Designing a minibinder for an acyl carrier protein

The surface this binder covered was mostly helical, with a greasy middle, basic side chains along one edge and glutamates along another. It belonged to an acyl carrier protein from Chlorarachniophyceae. Every structure here was computed, and every verdict on binding came from a prediction of the interface, not from a measurement.

Target: MKLAATMSRFQSLLVRLRGSLACSGATPQRFVMAVRTRKFGSGGGGHFLPKDEIEPRLLDCIKNFRDVDASKVTLDAEFSSDLGLDSLDTVELVLSFEDEFNVEIPEDLAMEIKTGSEALNIIAQTPFAK

Starting binder, 88 residues: SELLRMVRFMLLLLMMINQGKIENISFEFLVEIMDDFMEILYDAMKDSEKGEEVKEMYEEFKEMAEEGASLSEYIDFFRRLRDLVRNQ

Structure prediction before any mutation:
């Protein structure tokens, strides 16, 4: 209950933020924070997830992101130029990867992720990903 | 946690603005967004084990905003905030 109200207030803040950025001449057509589902991923063995488990889950995260055309989603599709995501969308998407796989990507690295392939490699090298 | 995700979103936002990857946002408006965020976070955490620490950081934020802190100083503040929330 309290978390739902907190999420609602945060979403309202993001709408205001995107409204301000729309005056730049490039209008985002999506809210940054969609309602997202948290689920526990299927863990592989040991300390690391195998890439063949990461790939389908990662692609599903991208395909299910708000306003993404699922037919355009590949590991090599660039979030900005191929999928039409702006910088805020990309941040939200990368944070959704962290939630899906129970990892924390250092902020310096997270802001530089441009494709699913890059995210997959980082997650595959992260111990205790789930 | 959802709260940690929100703080990290704000930190990433500030870092991207600082690197010029997000343009056309006035600094005054950015401070308003951060202030609204701090109020949301405080309301969410005030009854938690870390409630007094969050209150102290919110008071620090208000002083930074009044004194005209730089974007770099706000980034450092949000890194500290992230660490506080991470240990929740």
């Amino acid at each position: 209950m309290k978390l739902a109200a907190t999420m609602s207030r945060f979403q309202s803040l993001l709408v205001r933020l995107r409204g301000s950025l729309a005056c730049s001449g490039a209008t985002p057509q999506r809210f940054v924070m969609a309602v997202r589902t948290r689920k526990f991923g299927s863990g592989g063995g040991g300390h690391f997830l195998p890439k063949d488990e990461i790939e389908p889950r990662l692609l599903d995260c991208i395909k299910n992101f708000r306003d993404v055309d699922a037919s355009k989603v590949t590991l090599d599709a660039e979030f900005s130029s191929d999928l039409g995501l702006d910088s805020l969308d990309t941040v939200e998407l990368v944070l959704s990867f962290e939630d899906e796989f129970n990892v924390e990507i250092p902020e310096d690295l997270a802001m530089e992720i441009k494709t699913g392939s890059e995210a997959l490699n980082i997650i595959a090298q992260t111990p205790f990903a789930k | 946690s959802e709260l940690l995700r929100m703080v990290r979103f704000m930190l990433l936002l500030l870092m991207m603005i600082n690197q010029g990857k997000i343009e056309n946002i006035s600094f005054e408006f950015l401070v308003e967004i951060m202030d609204d965020f701090m109020e949301i976070l405080y309301d969410a955490m005030k009854d938690s084990e870390k409630g007094e620490e969050v209150k102290e950081m919110y008071e620090e934020f208000k002083e930074m905003a009044e004194e005209g802190a730089s974007l770099s100083e706000y980034i450092d503040f949000f890194r500290r905030l992230r660490d506080l929330v991470r240990n929740q």

The binder's first helix lay against target Phe10, Leu88, Val91 and Leu95 and reached the acidic patch of Glu98, Glu104 and Glu107. Its second helix ran past target Arg9, Leu13 and Arg16. A script chose the mutations, building each candidate on the incumbent, the best design so far.

Candidate 1. The L12M and E23Q substitutions enhanced predicted affinity for the target. Binder Met12 touched the same target residues as the leucine had: Val91, Leu95, Glu107 and Met111. Position 23 still only grazed target Leu21. The contacts did not explain the gain, though flexible methionine may have fitted more comfortably. Both mutations were kept.

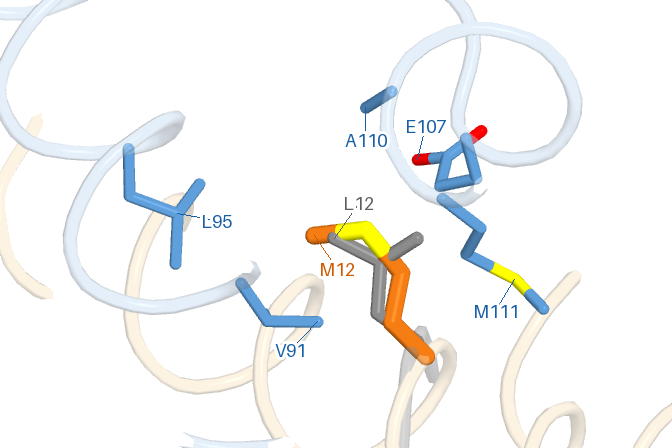
L12M beside target Val91, Leu95, Glu107 and Met111, with the old side chain gray, the new one orange and target residues blue. The close-ups each come from a single predicted structure, whose polar contacts are dashed; the discussion ignores those that don't recur across predictions.

Candidate 2. The L3P and R5T variant probably bound about as well as the incumbent, by prediction. Binder position 5 traded a salt bridge with target Asp99 for contact with target Met33, and position 3 lost a marginal touch on target Thr6. The bridge looked dispensable, but the incumbent stayed.

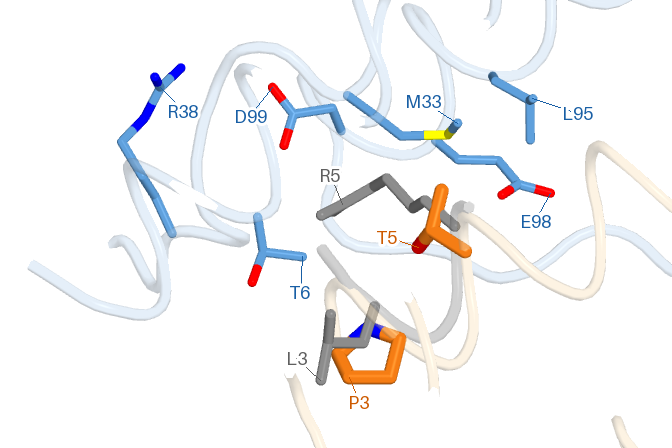
R5T and L3P, with target Thr6, Met33 and Asp99.

Candidate 3. With R5W and R8Y in place, the binder was predicted to underperform the incumbent badly. No reliable pose emerged. Binder Arg5 had paired with target Asp99, and Arg8 with target Glu98, Glu104 and Glu107. Two bulky, uncharged rings presumably suited this acidic edge poorly.

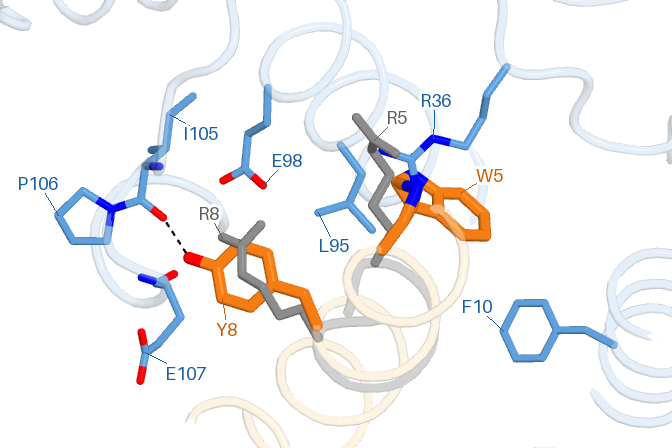
R8Y and R5W, with target Leu95, Glu98, Ile105 and Glu107.

Candidate 4. Under R8Q and R86Q, computed affinity fell sharply. Binder Gln8 rested on target Leu95, without the arginine's three salt bridges or its hydrogen bond to the target Ile105 backbone. Binder Gln86 managed a hydrogen bond to target Glu104 in place of a salt bridge. Losing positive charge here was the likely cause.

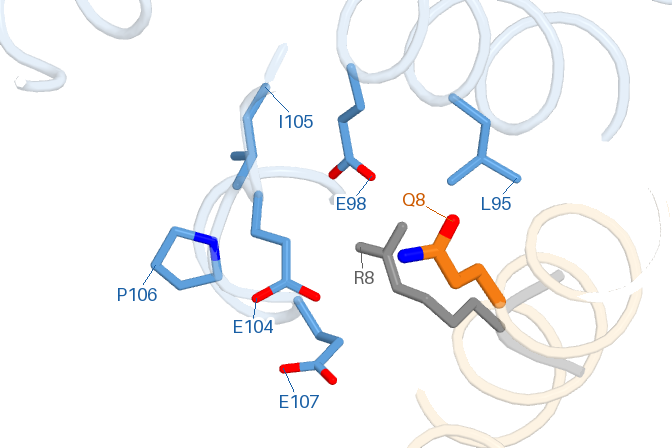
R8Q, with target Leu95, Glu98, Glu104 and Glu107.

Candidate 5. The E2Q, R5K, Q19L and R82L substitutions reduced predicted affinity. Binder Lys5 preserved the bridge to target Asp99, Gln2 removed a like charge near it, and position 19 remained peripheral. Binder Leu82 gave up a salt bridge to target Glu107, the most plausible cost among the four.

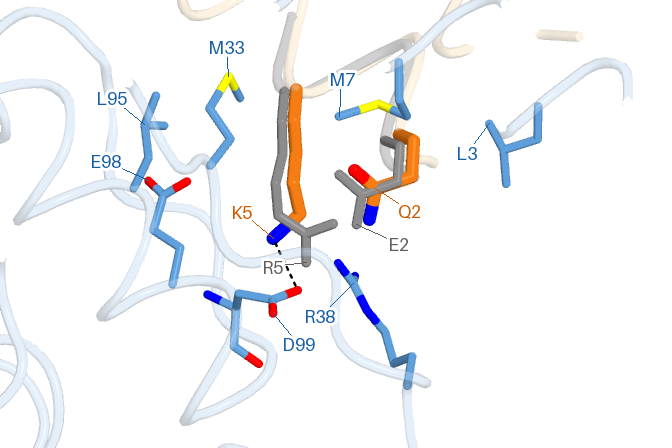
R5K and E2Q, with target Leu3, Met7 and Asp99.

Candidate 6. The L4F, R8K, L13A and R86K variant was modelled as binding about equally well. Binder Lys8 held on to target Glu98 and the Ile105 backbone, and Lys86 still bridged to target Glu104, suggesting that lysine could stand in for arginine. Binder Ala13 lost contact with target Leu17, while Phe4 stayed marginal. Nothing was carried forward.

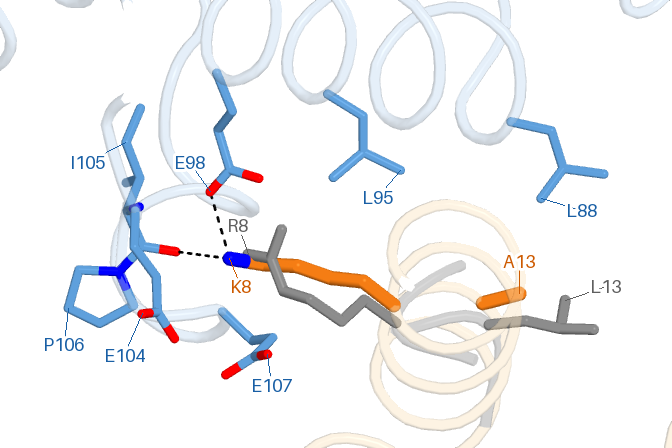
R8K and L13A, with target Leu88, Glu98, Ile105 and Glu107.

Candidate 7. With L4M, D36F, F37I and E39Q in place, the binder fell short of the incumbent in the prediction. Binder position 36 exchanged its salt bridge with target Arg16 for packing against target Arg9 and Leu13, perhaps a poor trade. Binder Ile37 still met target Phe10, and positions 4 and 39 hardly engaged.

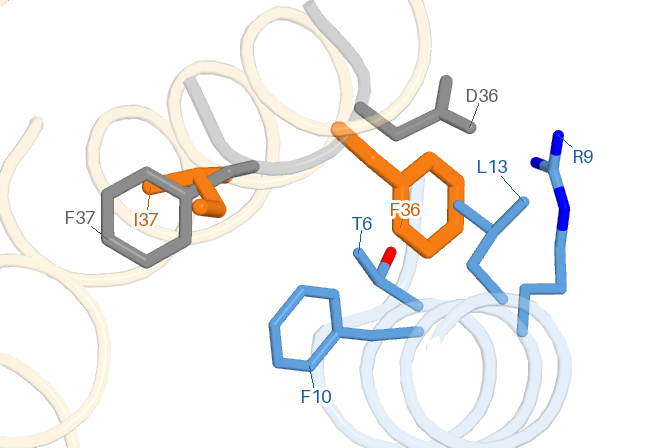
D36F and F37I near target Arg9, Phe10 and Leu13, with the old binder overlaid on the new pose.

Candidate 8. Under M6Q and F37K, predicted affinity went down. Binder Met6 and Phe37 had both packed against target Phe10. Their polar replacements only brushed target Leu21, and Lys37 also Leu17, as the binder shifted. Target Phe10 apparently needed nonpolar neighbors.

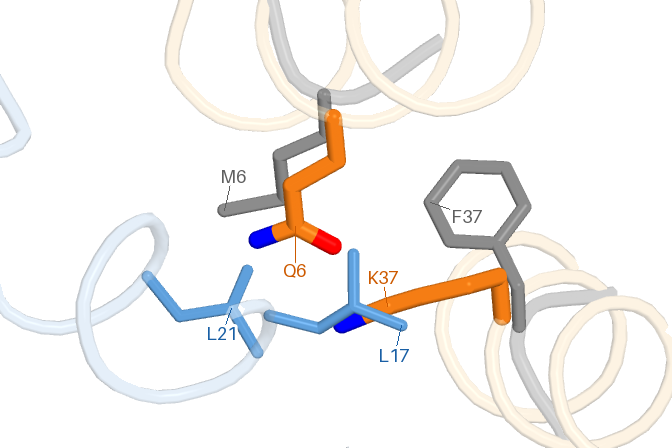
M6Q and F37K near target Leu17 and Leu21, with the old binder overlaid on the new pose.

Candidate 9. The E2A and M10R substitutions lowered computed affinity. Binder Glu2 had touched target Leu3, and Met10 had touched target Phe10, but neither replacement found a stable partner. The pose moved, pulling binder Met6 off target Thr6, Met7 and Phe10. A charge beside the greasy middle may have been responsible.

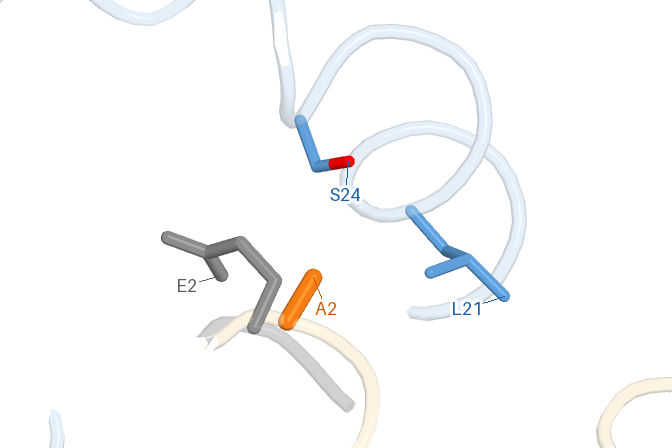
E2A with target Leu21 and Ser24, the old binder overlaid on the new pose.

Candidate 10. The R5T, L11Y, K21R and E32R variant probably bound better, according to the prediction. Binder Arg21 kept the salt bridge to target Glu112 and hydrogen-bonded to the target Met111 backbone, where the lysine's own backbone had bonded to target Ser87. Binder Thr5 left target Asp99 for Leu95, Tyr11 stayed against target Glu107, and position 32 still had no lasting contact. No single mutation could be credited, and all four entered the incumbent.

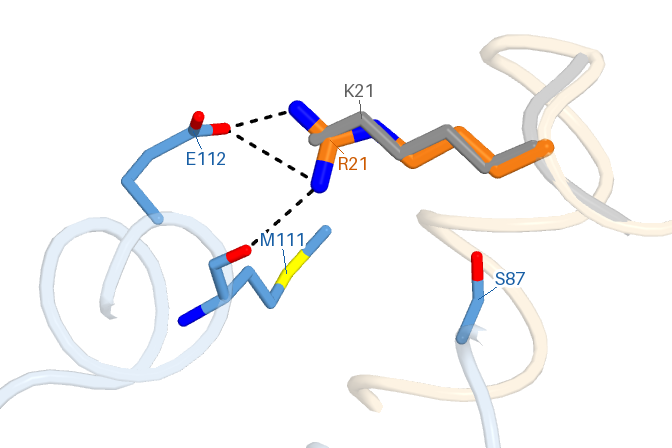
K21R, with target Ser87, Met111 and Glu112.

Candidate 11. With D43A and A44D in place, the binder matched the incumbent's predicted affinity. Binder position 43 lost its salt bridge to target Arg9, while Asp44 kept a backbone hydrogen bond to target Lys2 and added a hydrogen bond to target Thr6. The changes may have cancelled, and neither was kept.

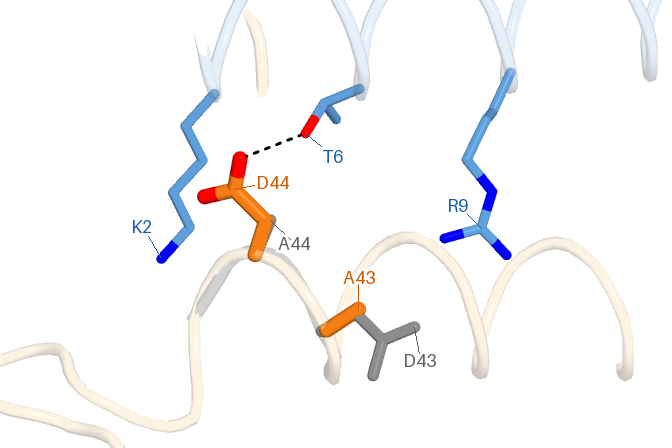
A44D and D43A, with target Lys2, Thr6 and Arg9.

Candidate 12. Under E2L and M16L, computed affinity went up. Binder Leu2 covered target Leu3 and Met7 as the glutamate had, but was plausibly a better match for those nonpolar partners. Binder Leu16 retained target Ser87 and Leu88 and exchanged Val91 for Met111, while binder Leu13 gained target Leu88. The pair was carried forward.

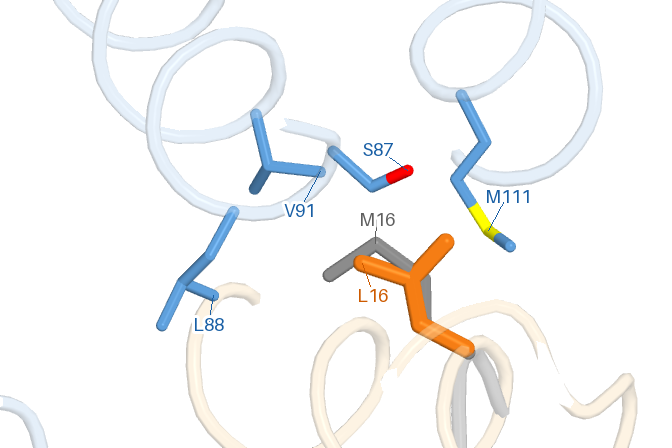
M16L, with target Ser87, Leu88, Val91 and Met111.

Candidate 13. The L3G and M12L substitutions reduced predicted affinity. Back as leucine, binder position 12 kept target Val91, Glu107 and Met111 but lost Leu95. That fitted a preference for methionine, although binder Gly3, which lost a faint touch on target Thr6, could also have loosened the helix.

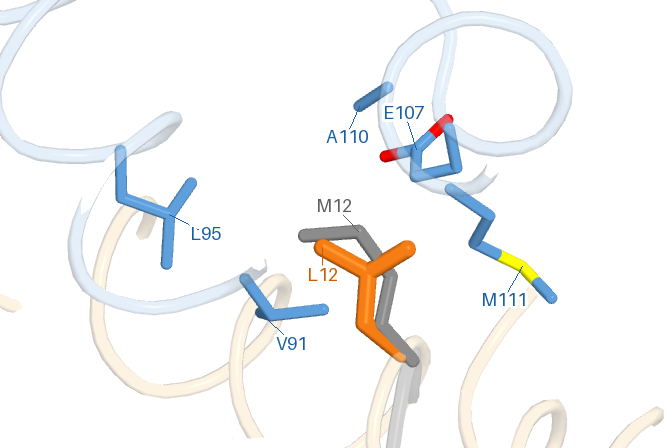
M12L, with target Val91, Leu95, Glu107 and Met111.

Candidate 14. The N24G and F29S variant was expected to bind about equally well. Binder position 24 remained on the fringe. Binder Phe29 had packed against target Leu17 and Ser20, whereas serine only skimmed Ser20. Binder Ile25 picked up that same target residue, possibly compensating. The incumbent stood.

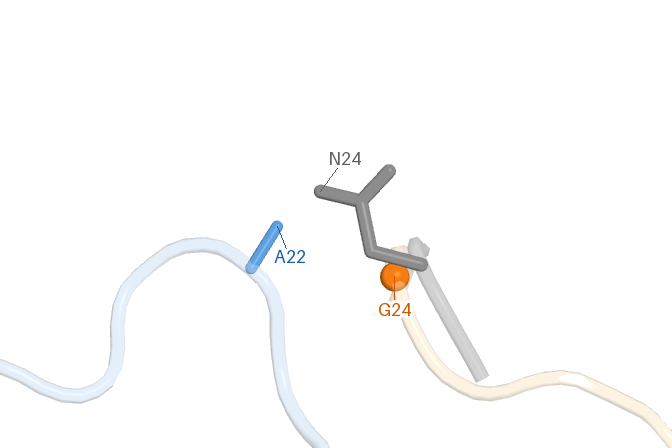
N24G, with target Ala22.

Candidate 15. With L13N, I40V, D43Q and R86F in place, the binder lagged far behind the incumbent in the prediction. It had no dependable pose. Binder Leu13 had packed against target Leu17 and Leu88, Ile40 and Asp43 had engaged target Arg9, and Arg86 had bridged to target Glu104 and Glu107. Alanine had been tolerated at 13 and 43, so suspicion fell on the polar Asn13 and uncharged Phe86.

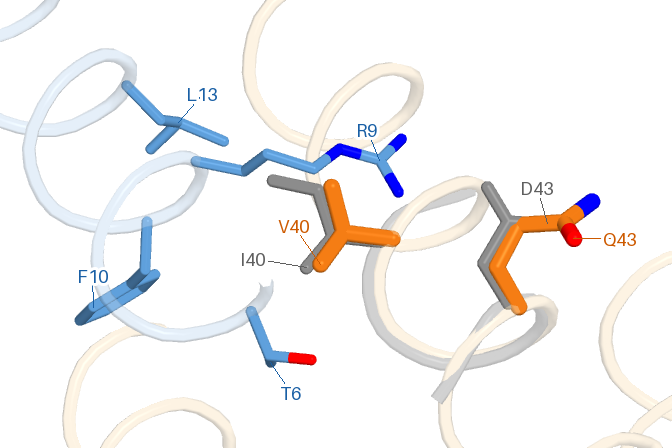
I40V and D43Q near target Arg9, Phe10 and Leu13, with the variant overlaid on the earlier pose.

Candidate 16. Under R21G and R32S, modelled affinity dropped. Binder Gly21 lost both the salt bridge to target Glu112 and the hydrogen bond to the target Met111 backbone. Binder Ser32, previously unengaged as arginine, hydrogen-bonded to target Arg16, which was apparently too little to compensate.

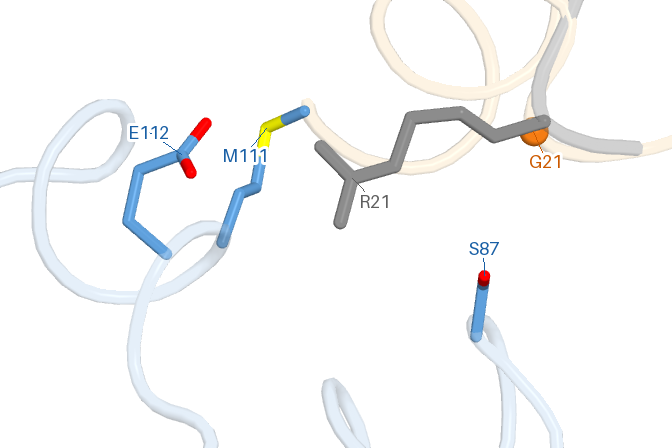
R21G, with target Ser87, Met111 and Glu112.

Candidate 17. The L3V and F37Y substitutions weakened predicted binding. Binder Val3 had no consistent contact where leucine had grazed target Thr6, and position 37 moved from target Phe10 to Leu13. The added hydroxyl may have suited that nonpolar spot poorly.

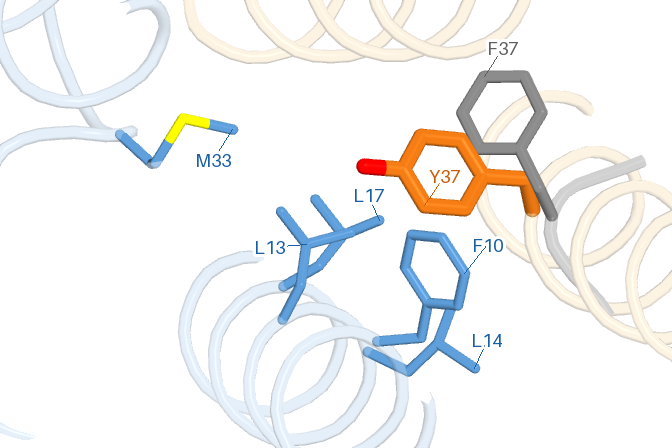
F37Y, with target Phe10, Leu13 and Leu17.

The overall best was candidate 12, carrying E2L, R5T, L11Y, L12M, M16L, K21R, E23Q and E32R. It was predicted to bind far better than the starting design, with a confidently modelled interface.

Final binder: SLLLTMVRFMYMLLMLINQGRIQNISFEFLVRIMDDFMEILYDAMKDSEKGEEVKEMYEEFKEMAEEGASLSEYIDFFRRLRDLVRNQ

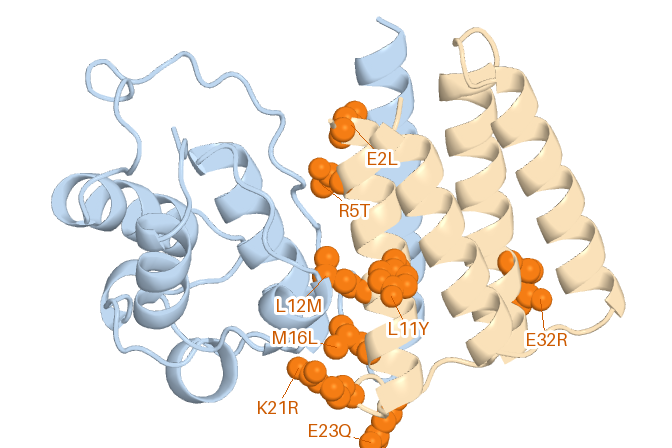
The final complex, with the target pale blue, the binder pale orange and side chains that differ from the start as orange spheres.

The predictions favored a nonpolar center. Binder Met6, Phe9 and Phe37 surrounded target Phe10, Met12 spanned target Val91, Leu95 and Met111, and leucines at 2 and 16 met target Leu3 and Leu88 respectively. Phe9 was never varied, while every candidate that replaced Phe37 fared worse.

Around that center, the predictions favored complementary charge: arginine or lysine at binder positions 8 and 86 and arginine at 82 for the target's glutamate patch, a basic residue at 21 for target Glu112, and aspartate at 36 for target Arg16. Binder positions 5, 29 and 43 looked more forgiving. Since mutations always came in groups, these preferences remained inferences. What the predictions disfavored most consistently was putting polar side chains into the greasy middle or stripping positive charge from the positions facing the target's glutamates.